# Nanobody design against a KaiB domain-containing protein

The target is a KaiB domain-containing protein from *Thiosulfativibrio zosterae*.

Target sequence: MLEMPGVIMYKFRLFYVANKSSESKIAAFKESLQANMIEPWDLELIDVMEKPEIAAENNIFATPTLIRNLPEPVKKLIIDLTKLNDIVLQLTK

Starting nanobody, numbered sequentially along the chain: QVQLQESGGGLVQAGGSLRLSCAASGSTSSIYLMGWYRQAPGKQRELLASINSAGKTLYADSVKDRFTISRDNAKNTVYLQINSLKPEDTAVYYCNSYSQEDTLHADEYWGQGTQVTVSS

Co-folded model of the target and the binder:
């Protein structure tokens, strides 16, 4: 689909290890995106224990790691999901 | 799936006002962003305003002092108040929405548009 003028699409991938602690923190992160983003976005969740080949292809050495694939340039952040405000601010600069 | 229905367009004299409505139906709980666009004859469709699920808004510079976007969550409806209308505002006005129901891609939906015609 062609981009509309003046609309920036954000594409995120979150590499993580699934457990009870990470599940609730990821839900809070999604809520933070919904509340703070005014641009369209999507979020792909990648459990590195289930998909180690994808983690290796992306040079993931720690979790959680967030990659913003769009807009360019690509950004890669090792993140602390307990500090949600810092994450969203960094992702939109 | 989401369906969007715009209404409230029509013919208005310059200096007048209209309130456009965009009612969403279907899988509305997954909508995180809604926006208003317009397209005049021979021009590209342009973003006017958007509103997210928390009520945060963004406006195009060309309209920010005259247009106001708002949301009624109980009715799943987004409004665009368009004031101090000029003949240059003549266009088809479209609503869209973005939803993400799975963990892969956001889905984009559009209404069919409502005509606004501003006479001098």
């Amino acid at each position: 689909m062609l981009e509309m003028p003046g609309v920036i699409m954000y594409k995120f991938r979150l590499f993580y290890v699934a457990n009870k602690s990470s599940e609730s923190k990821i839900a809070a992160f999604k809520e933070s995106l919904q509340a703070n983003m005014i641009e369209p976005w999507d979020l792909e969740l990648i459990d590195v224990m289930e998909k180690p080949e994808i983690a290796a292809e992306n040079n993931i050495f720690a979790t959680p790691t967030l990659i913003r694939n769009l807009p360019e340039p690509v950004k890669k952040l090792i993140i602390d999901l307990t500090k949600l405000n810092d994450i969203v601010l960094q992702l939109t600069k | 799936q989401v369906q969007l229905q715009e209404s409230g367009g029509g013919l208005v004299q310059a200096g007048g006002s209209l309130r456009l409505s965009c009612a969403a139906s279907g899988s509305t709980s997954s909508i995180y962003l809604m926006g208003w666009y317009r397209q005049a004859p021979g021009k590209q469709r342009e973003l006017l305003a958007s509103i997210n699920s928390a009520g945060k808004t963004l406006y195009a510079d060309s309209v920010k002092d005259r247009f106001t976007i708002s949301r009624d969550n109980a009715k799943n409806t987004v409004y665009l108040q368009i004031n101090s209308l000029k003949p240059e505002d003549t266009a088809v006005y479209y609503c869209n929405s973005y939803s993400q129901e799975d963990t892969l891609h956001a889905d984009e939906y559009w209404g069919q548009g409502t005509q606004v015609t501003v006479s001098s």

Every structure and binding outcome here is a computed prediction, and none is measured.

## The CDR loops and target residues A35–L45

Round 1 tests Y32V+I51L, which probably leaves the binder holding the target much less tightly. In the parent, CDR1's Y32 rests against target W41 and hydrogen-bonds to its backbone, while I51 makes no lasting contact. The variant has no reliable pose. Valine lacks tyrosine's ring and hydroxyl, a plausible cause, though I51L may contribute.

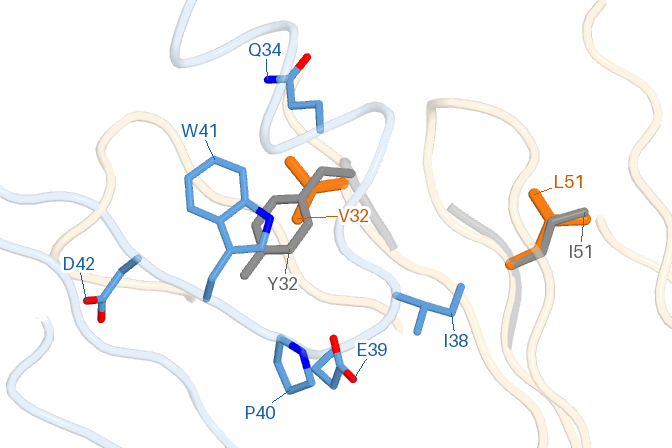
Y32V+I51L laid onto the parent's pose near target P40 and W41, with old side chains gray, new ones orange and target residues blue. Only one of the repeated predictions is pictured each time, with dashes for its possible hydrogen bonds; the text counts only contacts that most of the models share.

For round 2's Q100R variant, the interface is predicted to bind worse. CDR3's Q100 lies against target D42 and hydrogen-bonds to the L43 backbone. Arginine gives up both to lean on target W41, forming no salt bridge with the nearby aspartate.

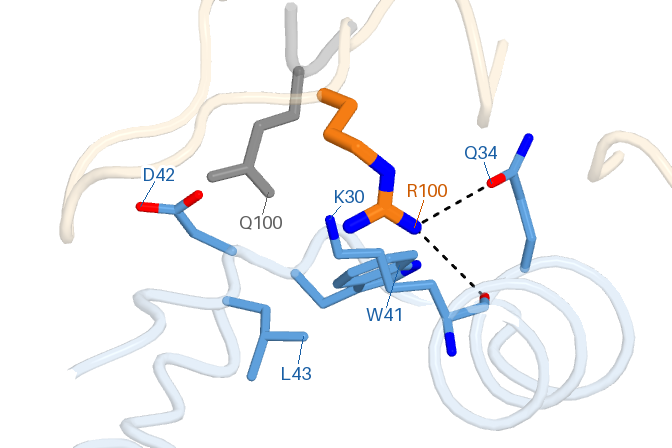
Q100R beside target W41, D42 and L43.

If K56D+L58Y is engineered into the binder in round 3, the target is expected to find it a far looser partner. In CDR2, K56 grazes target A35, N36 and I38, and L58 sits against I38. No dependable pose remains. Negative charge near target E39 or the bulkier ring could be responsible.

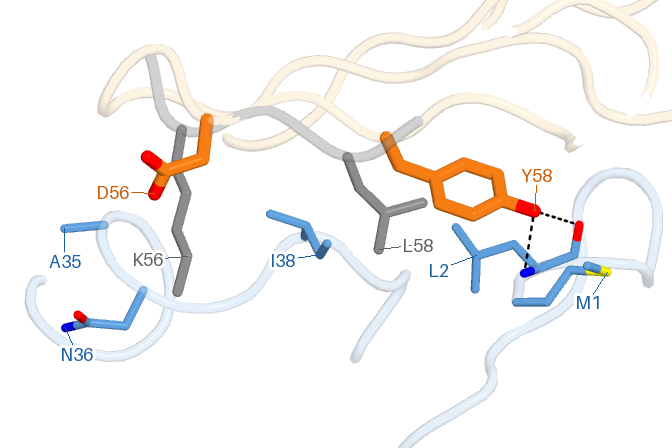
K56D+L58Y with target A35, N36 and I38.

Round 4's T103P probably loosens binding in the modelled complex. The binder's T103 packs against target L45, whereas proline only brushes L43. Binder S50 gains a hydrogen bond to the target's I38 backbone, and Q100 shifts from D42 to W41. Proline's rigidity may suit this CDR3 position poorly.

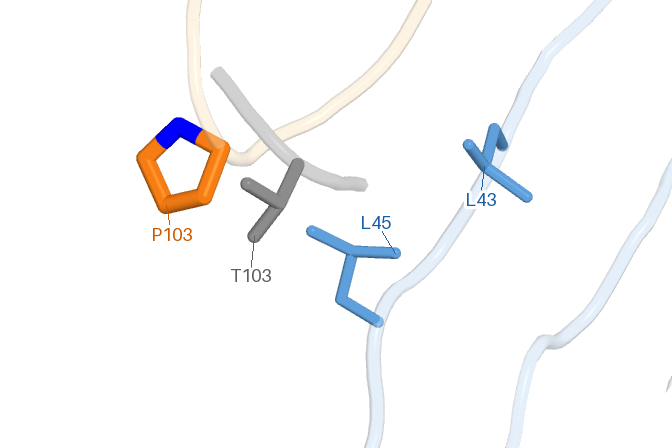
T103P near target L43 and L45.

For S50T+A106L, in round 5, the modelled interface binds worse. Binder residue 50 goes from skimming target I38 to hydrogen-bonding with its backbone. Leucine at 106 reaches target M9 but loses alanine's backbone hydrogen bond to D42, and binder Q100 also leaves D42. Losing hold of that aspartate may outweigh the gains.

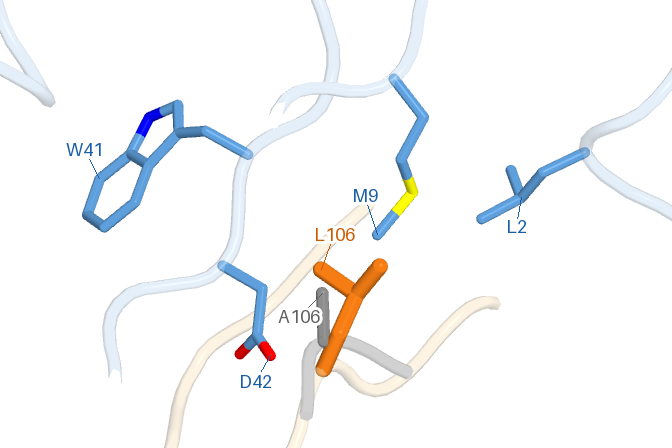
A106L with target M9, W41 and D42.

## CDR1 and CDR2 around target N36–W41

With K56R+L58K, in round 6, the target is predicted to find the binder a tighter partner. Where K56 made only glancing contact, arginine lies against target N36 and hydrogen-bonds to it. K58 keeps leucine's contact with target I38, adding a salt bridge to E39 and a hydrogen bond to the G6 backbone. Long, basic side chains seem to suit this patch, though neither mutation can be credited alone. This variant becomes the parent.

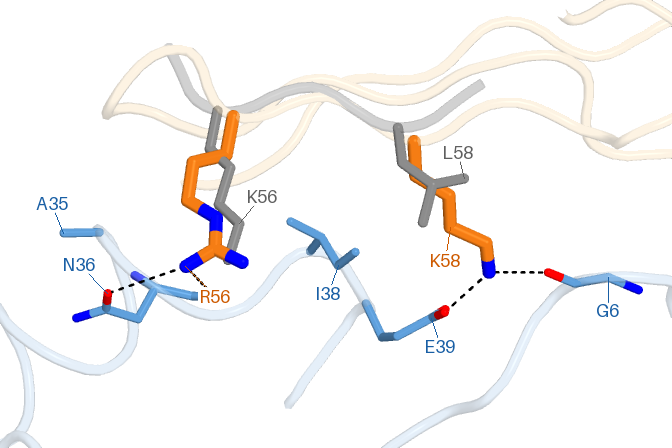
K56R+L58K with target G6, N36, I38 and E39.

Round 7's Y32W+N52K is expected to weaken binding greatly. The parent's Y32 contacts target Q34 and W41, and its N52 hydrogen-bonds to the backbone of A35 and M37. The variant cannot be placed with confidence. Both replacements are larger and may disrupt closely fitted backbone bonds.

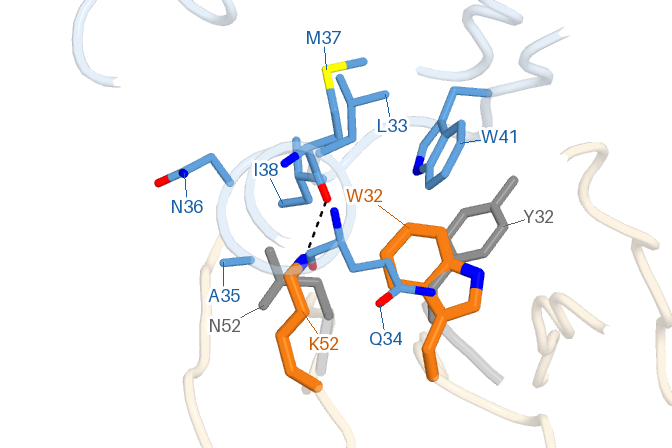
Y32W+N52K near target A35, M37 and W41.

## CDR3 and the target's W41–E44 strand

For round 8's A106S variant, the interface is predicted to bind better. Serine keeps alanine's backbone hydrogen bond to target D42 and adds bonds to the D42 side chain and W41 backbone. A small hydroxyl appears well matched to this polar strand.

Other binder residues adjust: Q100 moves its hydrogen bond from the target's L43 backbone to W41's, L47 and S50 settle against G6 and I38, and S53 and T103 release Q34 and L45. A106S joins the parent.

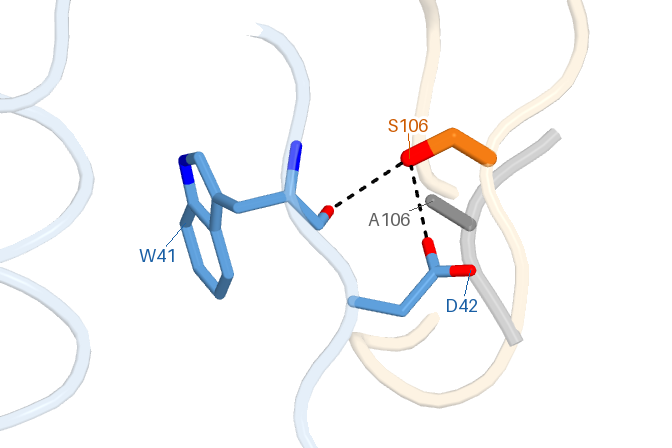
A106S beside target W41 and D42.

If S106E is introduced in round 9, the target is expected to find a much looser partner. All of serine's hydrogen bonds to target W41 and D42 vanish, and glutamate finds no stable contact. Its length and repulsion from D42 are likely explanations.

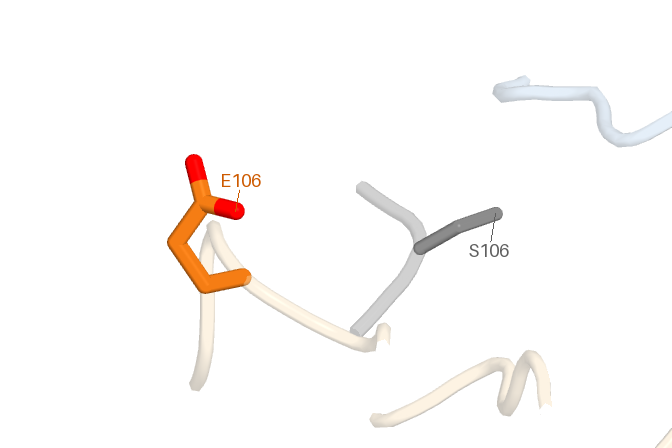
S106E with the parent laid onto the new pose, and no target residue close enough to draw.

Round 10's T103M+E108L probably leaves the binder less tightly bound. In the current parent, T103 nestles against target K30, W41 and L43 and hydrogen-bonds to the L43 backbone. Methionine retains only K30. Leucine at 108 merely brushes target L2 and M4, where glutamate had no steady contact, and framework R45 and L47 lose target M4 and G6. Either loss could matter.

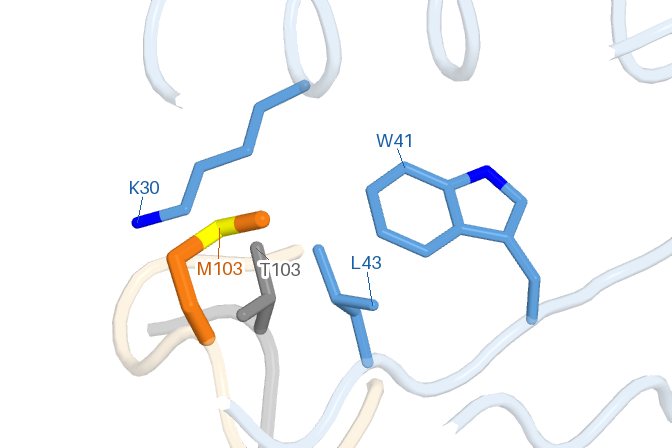
T103M with target K30, W41 and L43.

## The target's M37–P40 loop and N-terminal stretch

For N52L+Y98I, in round 11, the computed interface binds far worse, with no trustworthy pose. Leucine cannot reproduce the side-chain hydrogen bonds that asparagine can offer the target's A35 and M37 backbone. Isoleucine removes the ring resting on target P40. The two effects cannot be separated here.

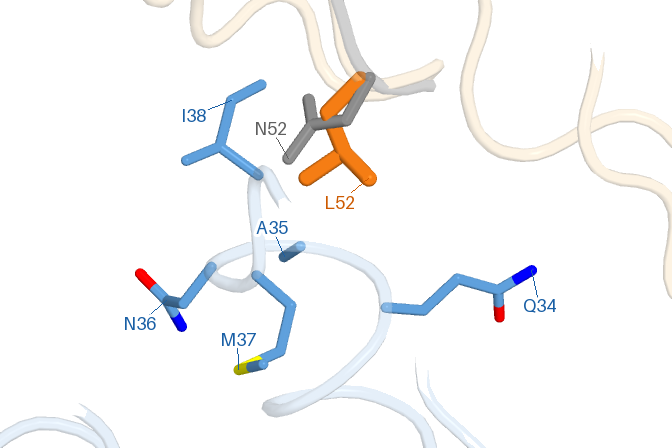
N52L laid onto the parent's pose near target A35, M37 and I38.

With E108W, in round 12, the target is predicted to find the binder a far looser partner. Unlike glutamate, tryptophan packs against target M4, V7 and P40, and binder Y98 gains contacts with M9 and D42. However, binder R45, L47 and S50 lose target M4, G6 and I38. The large ring may displace contacts worth more than those it adds.

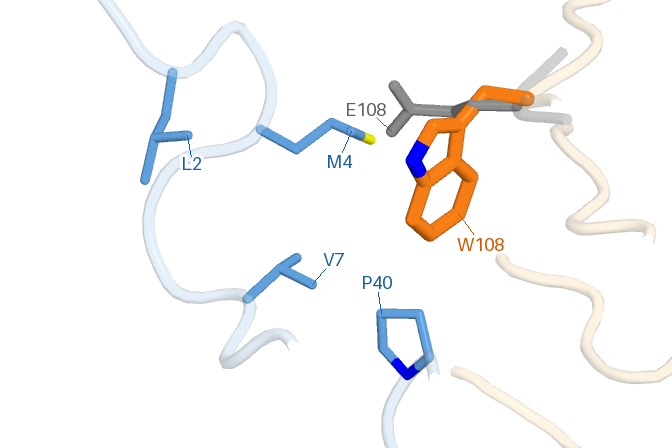
E108W among target L2, M4, V7 and P40.

## Contacts from target N36 to L45

Round 13's R56Y+T103R is predicted to leave the binder holding the target far less tightly. Tyrosine still touches target N36 but lacks arginine's hydrogen bonds to it and to the A35 backbone. R103 contacts target L45, abandoning threonine's place among K30, W41 and L43, and binder S106 loses its bond to the D42 side chain. Both loops shed hydrogen bonds, so both may contribute.

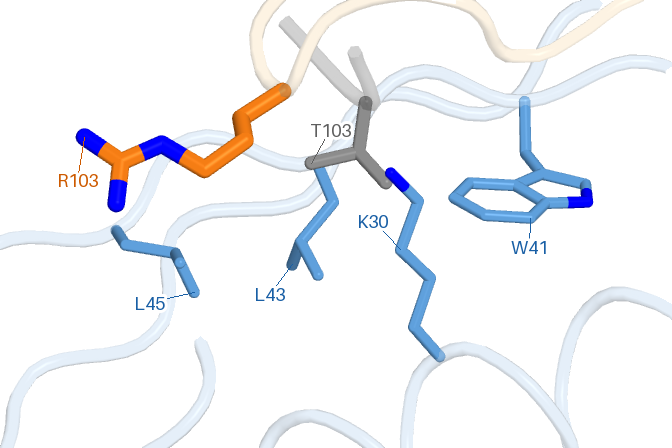
T103R with target K30, W41, L43 and L45.

For round 14's L33Q+S106G variant, the predicted interface binds much worse and has no convincing pose. The parent's L33 covers target I38, E39 and P40, a surface that polar glutamine may suit less well. Glycine also removes the hydroxyl facing target W41 and D42.

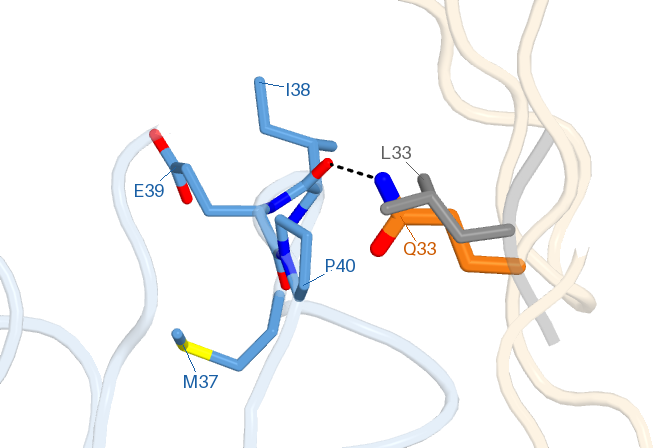
L33Q beside target I38, E39 and P40.

If S106G is made alone, in round 15, the target is expected to find a much looser partner. Glycine keeps only the backbone bond to target D42, while binder Y32, L47 and S50 lose target P40, G6 and I38. Smallness is evidently insufficient: the hydroxyl is gone, and added flexibility may unsettle the loop.

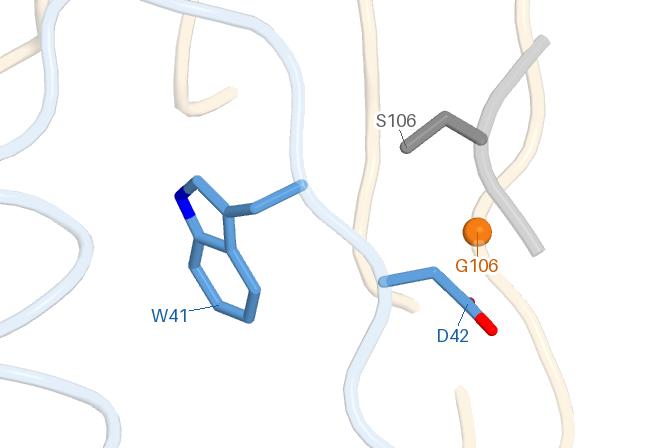
S106G beside target W41 and D42.

Round 16's Y98L+L104H probably leaves binding about as tight as before. L98 keeps tyrosine's contact with target P40 and adds L2 and M4. H104 stays on target E44 and adds a backbone hydrogen bond to L43, while binder E108 engages E3. Framework R45 and W110 lose target M4, and L47 loses G6, perhaps cancelling the gains. The parent is retained.

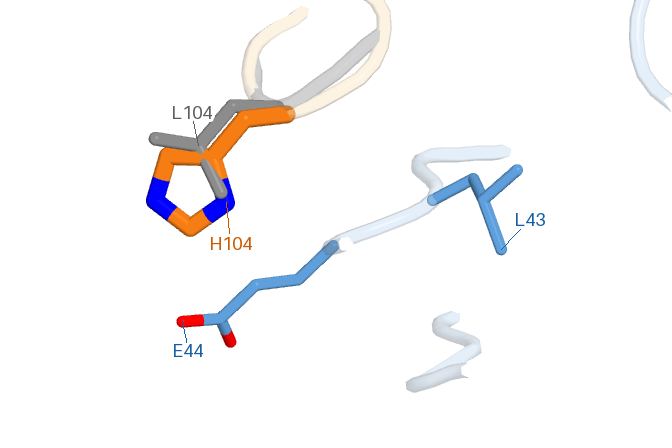
L104H beside target L43 and E44.

## What this target wants

The best design carries K56R+L58K+A106S and is predicted to bind far better than the starting nanobody.

Final sequence: QVQLQESGGGLVQAGGSLRLSCAASGSTSSIYLMGWYRQAPGKQRELLASINSAGRTKYADSVKDRFTISRDNAKNTVYLQINSLKPEDTAVYYCNSYSQEDTLHSDEYWGQGTQVTVSS

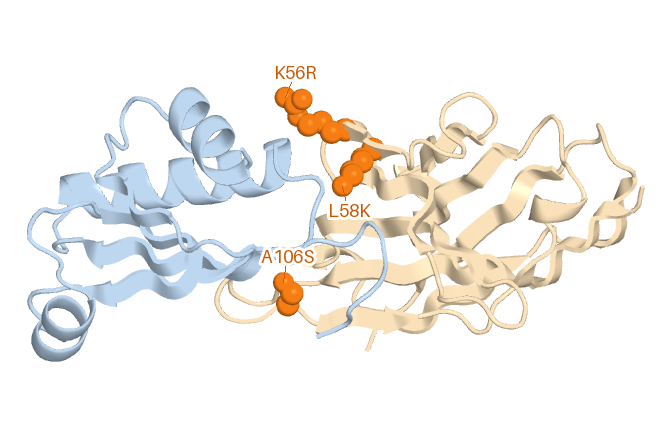
The whole final complex, with the target pale blue, the binder pale orange and side chains that differ from the start as orange spheres.

Along the target's W41–E44 strand, the predictions favor compact, hydrogen-bonding side chains in CDR3. Serine at binder position 106 has the clearest support, since it outperforms alanine, glycine and glutamate in single mutations. Glutamine is preferred to arginine at 100, and every variant replacing T103 fares worse.

In CDR2, they favor a basic pair, R56 facing target N36 and K58 facing I38 and E39. They also favor keeping the binder's aromatic Y32 on target W41, nonpolar L33 over I38–P40, and the N52 amide beside the A35 and M37 backbone, although these residues were changed only in pairs. Positions 98 and 104 appear more tolerant.

The predictions argue against an acidic side chain at 106, a bulky ring at 108, and new contacts gained at the expense of the hydrogen bonds to the strand or the framework's hold on target M4–V7.